Reworking a nanobody against a helical bacterial protein

The target is a DUF1896 domain-containing protein from Flavobacterium, and the binder is a nanobody, a single antibody domain that grips with three loops, CDR1 to CDR3. Residues are numbered sequentially along each chain shown.

Target sequence: MEDLLKEKLWFYIIHNNPDLMFTLQEEYDVLGYLNEKVGSVKSLLEDMLSEDTPQYIIEEICLNILTEDLKPSRFIYLRSLLSEEFEKTYAAFQESGILTYEVINLIESCQPIFEAIGFTKENEEDPTLRNALIGQIADYLS
Starting nanobody: DVQLQASGGGSVQAGGSLRLSCVASQNLLSFHALGWYRQVPGSQRERVALIGRANIVYAGSVEGRFTISRDNAKNSIYLQMNNLKPEDSAVYYCRAFSRRSYWGQGTQVTVSS

Predicted starting complex, target first:
């Protein structure tokens, strides 16, 4: 179960938080991070196994716990925003193979806005946040 | 800091019904799963029903008779227990899962034959 959770957590990070993926790879800390994260749910995992909880339920619960601090994703949000409001730029980045790299650069460029307004599940749909980020993306692209 | 308060237990005759309630001290959406467990003295707690974000599972002994549900607006989970049998007699506990799990105080259910 622990190795499966590490594998699934890593695939989640690759697809949802590639900025974290690159940081972990550059620091040679991928296995250390995965071991620590999955280790933090080991006691709960063992309890559920001893209670004859079906494996698919254990996986759901544990993965939701393991990914809680990775949500909401700045990468996913900015990629979607670029796709919706800057369609030609998005298509050009996809075609040239630099989309992920450019969206990670946008995370860094937008960091003051994320910090000033906040980025939580509660404000993910906030028009003030969205409009501020659109402006910053436009500046980045100019 | 998480508190769960279970209620609705009592005594009924076999074939009767009870509805258990559990009120959480925080928003139910902050939990990854919620459930009902039961324990007879001298035995380990057994899972009765578990509701996740995508899945619901029941113990085989209660399937078709018990229904778990949630009301996010009231921060409450429920266990509707129909066609009760003497072997359903136990202390019932609600449980919530986040970074760890939290247990409610038990509520006694007694089913007489």
């Amino acid at each position: 179960m622990e190795d499966l959770l590490k594998e699934k957590l890593w695939f989640y990070i690759i697809h949802n938080n590639p900025d974290l993926m690159f940081t972990l790879q550059e620091e040679y800390d991928v296995l250390g991070y995965l071991n620590e994260k999955v280790g933090s749910v080991k006691s709960l995992l063992e309890d559920m196994l001893s209670e004859d909880t079906p494996q698919y339920i254990i996986e759901e619960i544990c993965l939701n716990i393991l990914t809680e601090d990775l949500k909401p994703s700045r990468f996913i949000y900015l990629r979607s925003l670029l796709s919706e409001e800057f369609e030609k730029t998005y298509a050009a980045f996809q075609e040239s193979g630099i989309l992920t790299y450019e969206v990670i650069n946008l995370i860094e460029s937008c960091q003051p806005i994320f910090e000033a307004i906040g980025f939580t599940k509660e404000n993910e749909e906030d028009p003030t946040l969205r409009n501020a980020l659109i402006g910053q993306i436009a500046d980045y692209l100019s | 800091d998480v508190q769960l308060q279970a209620s609705g237990g009592g005594s009924v005759q076999a074939g009767g019904s009870l509805r258990l309630s559990c009120v959480a001290s925080q928003n139910l959406l902050s939990f990854h799963a919620l459930g009902w467990y039961r324990q007879v003295p001298g035995s380990q707690r057994e899972r009765v029903a578990l509701i996740g974000r995508a899945n619901i599972v029941y113990a085989g002994s209660v399937e078709g008779r018990f229904t778990i549900s949630r009301d996010n607006a009231k921060n409450s989970i429920y266990l509707q227990m129909n066609n009760l049998k003497p072997e359903d007699s136990a202390v019932y506990y609600c449980r919530a899962f986040s970074r760890r799990s939290y247990w409610g105080q038990g509520t006694q259910v007694t089913v007489s034959s």

The site on the target is mostly helical, with a short loop at D52, T53 and P54. It mixes greasy side chains (L44, M48, I57, I61, I65) with acidic ones (D47, E51, E60, E68). In the starting design, CDR1 placed H32 against the target's N64, I65 and E68, and A33 against I61. In CDR2, R53, A54 and N55 hydrogen-bonded to E60, and V57 lay on I57. In CDR3, R95 formed a salt bridge with E51, while F97 sat among L44, M48 and I61. The structures and the effects on binding described here are all a prediction model's estimates, plausible perhaps, but never measured.

The first mutant carried two CDR3 replacements, F97Q and R99P. F97 had touched the target's L44, M48 and I61, and R99 had stood near K37, a like charge. The double mutant was predicted to reduce affinity for the target, so the starting design remained the running best. The model gave no reliable placement for either new residue. A likely reason is that polar glutamine suits a greasy pocket poorly, though the two replacements were not separated.

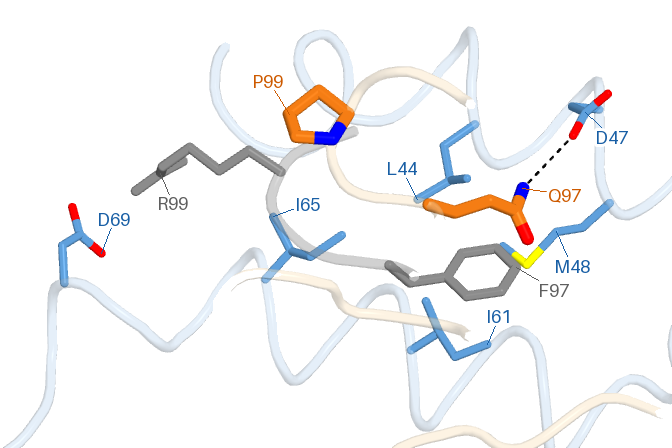
F97Q and R99P near the target's L44, D47, M48, I61, I65 and D69, with the old side chains gray, the new ones orange and the target's residues blue. Each close-up shows one of several predicted models, with close polar atoms joined by dashes; the text goes by what most predictions agree on, which may be fewer bonds.

The next mutant combined R53N in CDR2 with F97Y in CDR3. R53 had hydrogen-bonded to the target's E60 through its backbone, with its positive charge near K71 and K121; F97 filled the same greasy pocket as before. With both replacements in the sequence, affinity was expected to be lower, and the running best stood. The new contacts could not be modelled with confidence. Tyrosine's added hydroxyl may have been unwelcome among greasy neighbors, but R53N may equally have contributed.

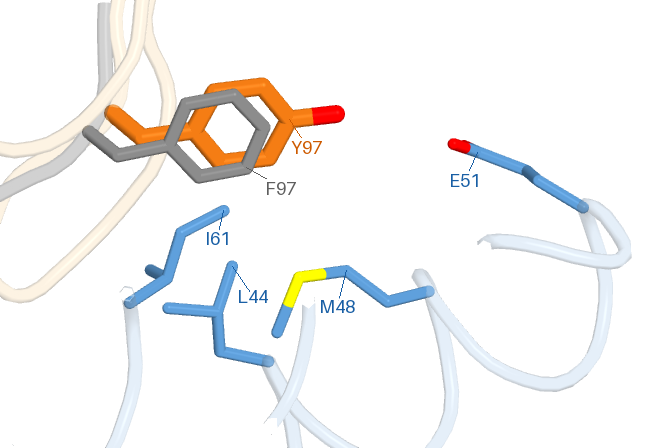
F97Y beside the target's L44, M48, E51 and I61.

G52K came next, in CDR2, where G52 only grazed the target's E60. Introducing it gave much looser predicted binding, and the running best was kept. No trustworthy pose emerged. Lysine's charge is opposite to that of E60, so the large loss probably reflects the bulk of a long side chain where there had been none.

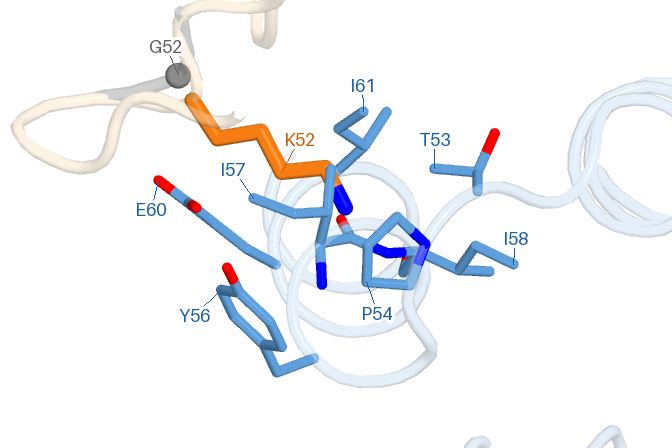
G52K laid onto the earlier design's pose, with the target's T53, P54, Y56, I57, I58, E60 and I61.

In N55V, the replaced CDR2 asparagine had rested on the target's Y56 and I57 and hydrogen-bonded to E60. The replacement was predicted to disfavor binding to the target, and it was not carried forward. Its new contacts were uncertain, but valine's side chain cannot hydrogen-bond, which may account for the loss.

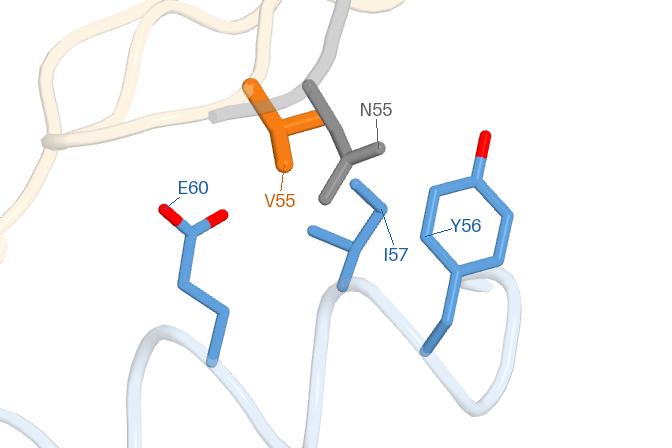
N55V near the target's Y56, I57 and E60.

Another mutant paired H32M in CDR1 with A54L in CDR2. H32 had touched the target's N64, I65 and E68, and A54 had offered E60 a backbone hydrogen bond. With the pair in the binder, predicted affinity for the target fell, leaving the running best in place. The model could not place the new residues firmly. Methionine, being uncharged and greasy, has little to offer the acidic E68, but the share owed to A54L is unknown.

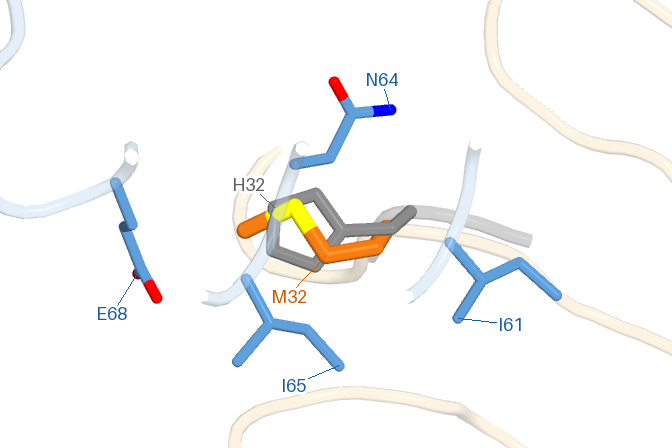
H32M near the target's I61, N64, I65 and E68.

L50A shortened a CDR2 side chain that lay lightly against the target's T53 and I57. The mutant was predicted to underperform the running best by a wide margin, and the earlier sequence was retained. There was no dependable pose to inspect. Alanine is much smaller than leucine, so a loss of greasy filling is the simplest inference.

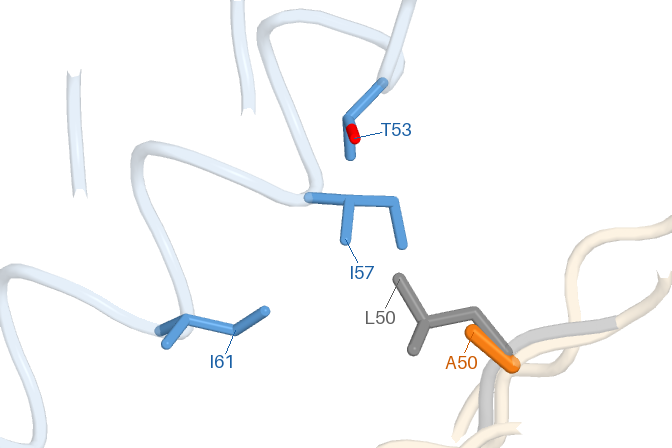
L50A laid onto the earlier design's pose, with the target's T53, I57 and I61.

A54L returned in the next mutant, this time with S98G in CDR3. A54 still made its backbone hydrogen bond to the target's E60, and S98 lightly touched L44 and I65. The pair was predicted to reduce affinity for the target, and the running best did not change. Again the new contacts were unclear. Leucine's extra bulk may have disturbed the loop, although glycine at 98 could also have mattered.

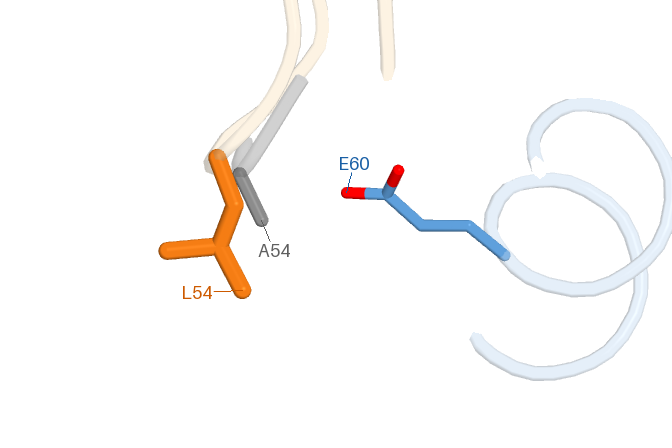
A54L near the target's E60.

The following mutant joined G52V in CDR2 to F97P in CDR3. G52 grazed the target's E60; F97 sat against L44, M48 and I61. With both in the sequence, affinity was predicted to be far lower, and neither was kept. The pose was unreliable. Proline lacks phenylalanine's large ring and so would fill the greasy pocket less well, while valine put bulk at 52; the two effects cannot be divided.

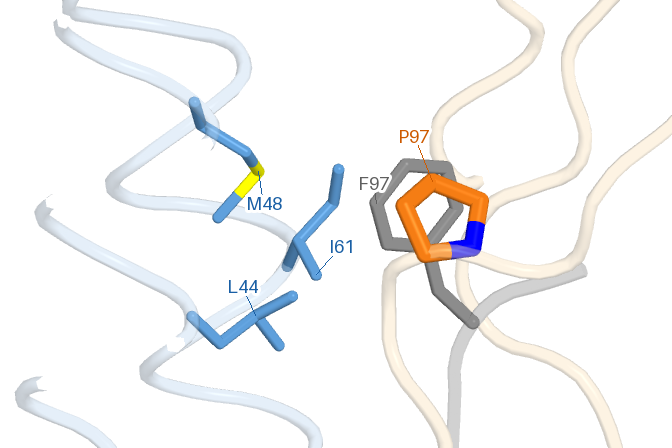
F97P laid onto the earlier design's pose, with the target's L44, M48 and I61.

H32K replaced the CDR1 histidine that lay on the target's N64, I65 and E68. Introducing it gave tighter predicted binding, and the mutant became the new running best. K32 kept all three contacts and added a salt bridge with E68, a pairing of opposite charges that probably explains the gain. Elsewhere, R47 gained a hydrogen bond to the backbone of D52, N55 a backbone hydrogen bond to E60, and V57 contact with P54, while F97 lost I61.

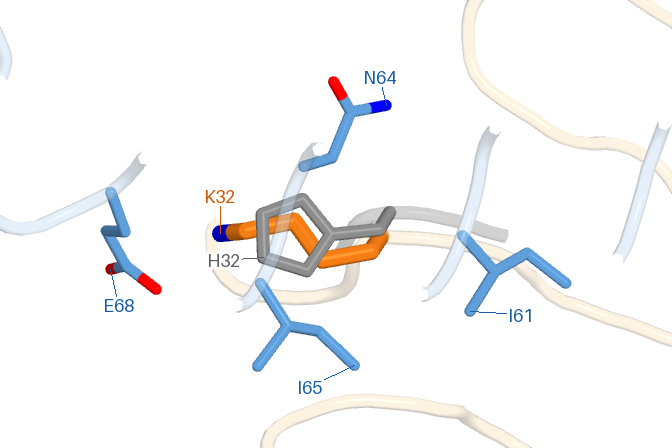
H32K near the target's I61, N64, I65 and E68.

On this sequence, N55Q was combined with S101N in CDR3. N55 touched the target's Y56 and I57 and hydrogen-bonded to E60 through both backbone and side chain; S101 just reached L44. The pair was predicted to strongly disfavor binding to the target, so the H32K design stayed in front. No clear new contacts could be read. Glutamine keeps the amide but is longer, which may have spoiled the fit, if S101N was not to blame.

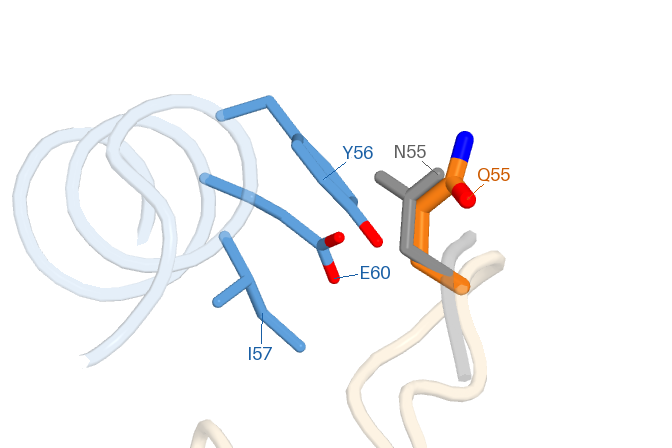
N55Q laid onto the earlier design's pose, with the target's Y56, I57 and E60.

L50I and R95S were then introduced together. L50 lay on the target's I57, and R95 formed the salt bridge with E51. With these replacements in the binder, predicted affinity for the target fell steeply, and both were dropped. The pose was not dependable. Serine has no charge with which to hold E51, a probable cause, though isoleucine's different shape at 50 may have added to it.

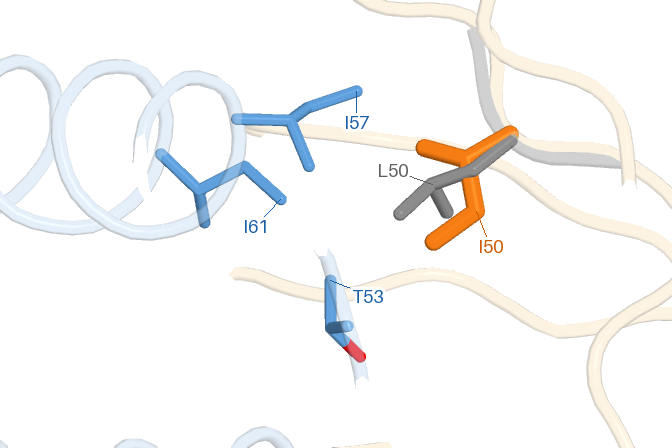
L50I laid onto the earlier design's pose, with the target's T53, I57 and I61.

F97Y was tried again, now with R100M, also in CDR3. F97 touched the target's L44 and M48, and R100 lightly met L44. The mutant was predicted to underperform the running best badly, and the running best was unchanged. The model offered no firm placement. The tyrosine hydroxyl near greasy residues is again a plausible cost, with R100M's part unresolved.

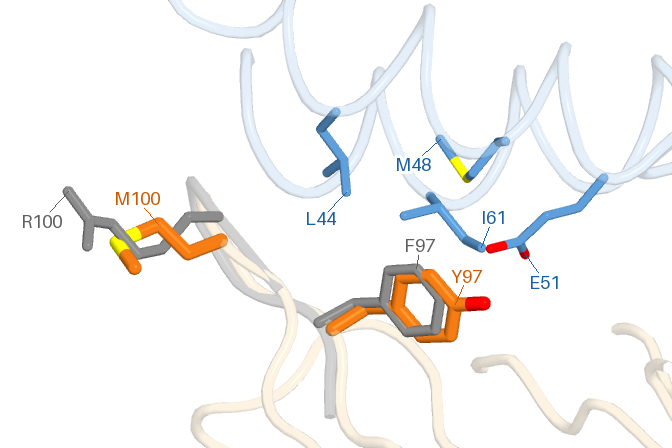
F97Y and R100M near the target's L44, M48, E51 and I61.

G52E placed an acidic side chain in CDR2 where glycine had skimmed the target's I57 and E60. It was predicted to reduce affinity for the target greatly, and G52 was retained. The new contacts were not resolved. Bulk at this position probably hurt, and here the negative charge of E60 may have made matters worse.

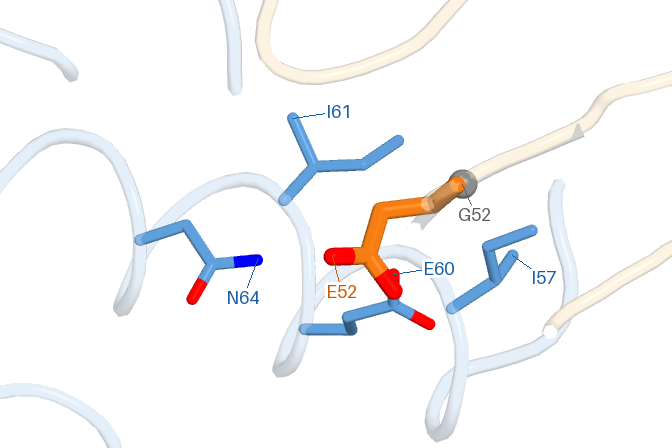
G52E laid onto the earlier design's pose, with the target's I57, E60, I61 and N64.

R53K and F97M formed the next pair. R53 made its backbone hydrogen bond to the target's E60, with K71 nearby, and F97 touched L44 and M48. With both in the sequence, affinity was predicted to be higher, and the double mutant became the running best. K53 and M97 kept the contacts of the residues they replaced, while Y37 gained contact with E51 and L50 with I61. Methionine is greasy and flexible, which may suit this pocket, but the pair was not split.

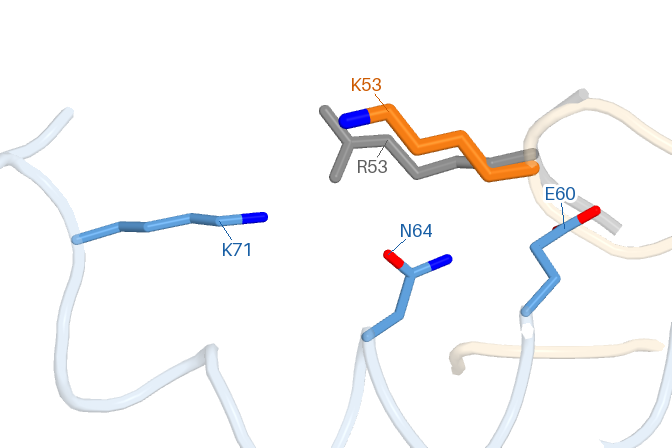
R53K near the target's E60, N64 and K71.

N55S was next joined to S98G. N55 touched the target's Y56 and I57 and held E60 by two hydrogen bonds; S98 brushed L44 and I65. Introducing the pair gave looser predicted binding, so the running best held its place. Both new residues kept the listed contacts, and R95 even gained a salt bridge with D47. M97 lost L44, which may have contributed, but the contacts do not fully explain the result.

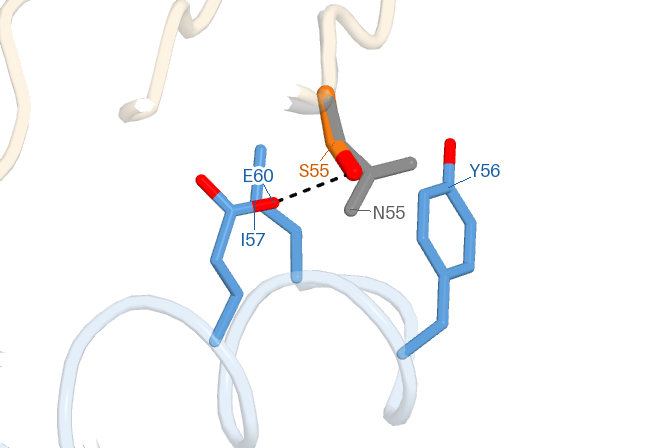
N55S near the target's Y56, I57 and E60.

A33G in CDR1 was paired with A54I in CDR2. A33 rested on the target's I61, and A54 gave E60 a backbone hydrogen bond. The combination was predicted to favor binding to the target, and it was carried forward as the new running best. G33 now only skimmed I61, and I54 kept its hydrogen bond. R47 gained hydrogen bonds to T53 and to the backbone of E51, and M97 regained I61, while Y37 lost its packing on E51. The added polar contacts may explain the gain; which replacement brought them is unknown.

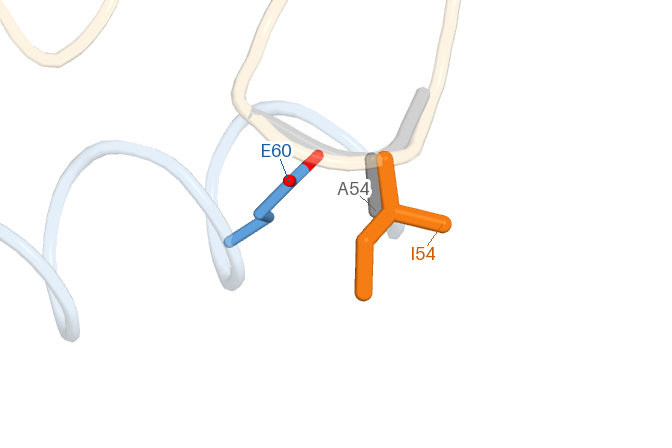
A54I near the target's E60.

N55L and V57Y were introduced together in CDR2. N55 touched the target's Y56, I57 and E60, with hydrogen bonds to E60 from backbone and side chain; V57 lay on P54 and I57. With the pair in the binder, predicted affinity for the target fell, and the running best was kept. L55 lost I57 and the side-chain hydrogen bond, Y57 kept only P54, and M97 lost I61, although R47 gained contact with T53 and K53 with N64. Leucine cannot replace asparagine's polar bond, a likely part of the cost.

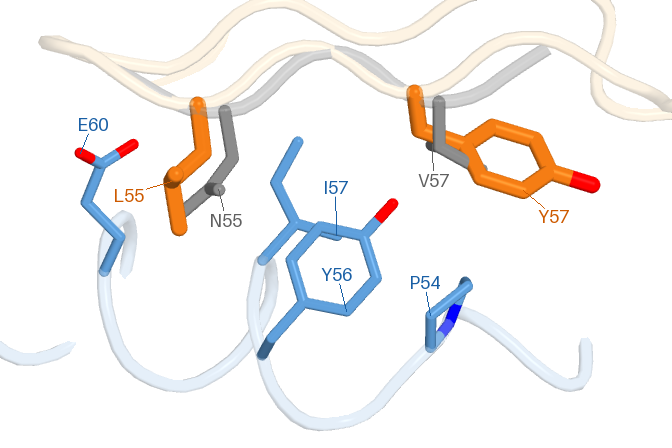
N55L and V57Y near the target's P54, Y56, I57 and E60.

The overall best was therefore the design carrying H32K, A33G, R53K, A54I and F97M, predicted to bind far better than the starting nanobody.

Final nanobody: DVQLQASGGGSVQAGGSLRLSCVASQNLLSFKGLGWYRQVPGSQRERVALIGKINIVYAGSVEGRFTISRDNAKNSIYLQMNNLKPEDSAVYYCRAMSRRSYWGQGTQVTVSS

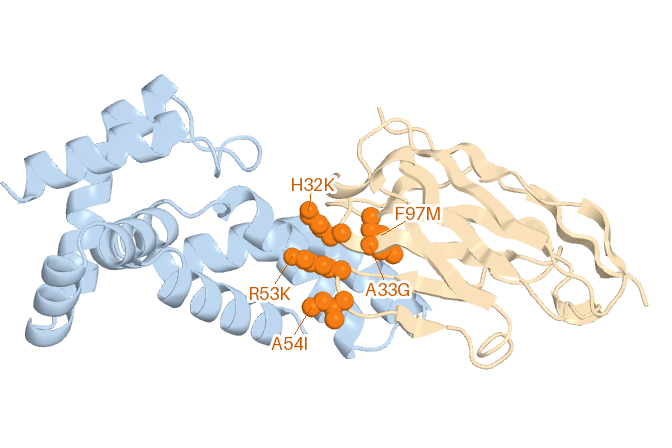
The whole final complex, with the target pale blue, the binder pale orange and the side chains that differ from the start as orange spheres.

What this target wants, as far as the predictions show, is a binder that answers its acidic residues and fills its greasy patches. At 32 they favor a positive side chain: lysine, which reached E68, did better alone, whereas methionine lost in a pair. At 95, arginine's salt bridge with E51 looks worth keeping, though its removal was tested only alongside L50I. At 55, asparagine is favored: valine lost alone, and glutamine, serine and leucine lost in pairs.

The greasy contacts ask for fit as well as character. L50 is best left alone, since alanine cost much by itself and isoleucine fared badly beside R95S. At 97, methionine came with a gain, while glutamine, tyrosine and proline all came with losses, always in company. Position 52 should stay glycine: lysine and glutamate each did great harm alone, and valine did no better in a pair.

Some lessons remain open. At 53, lysine accompanied a gain and asparagine a loss, which hints at keeping a positive charge. At 54, isoleucine appeared in a better pair and leucine in two worse ones, a contrast the contacts do not explain. The safest course the predictions favor is to keep G52, L50, N55 and R95, put lysine at 32, and avoid bulk at 52 or polar groups at 97.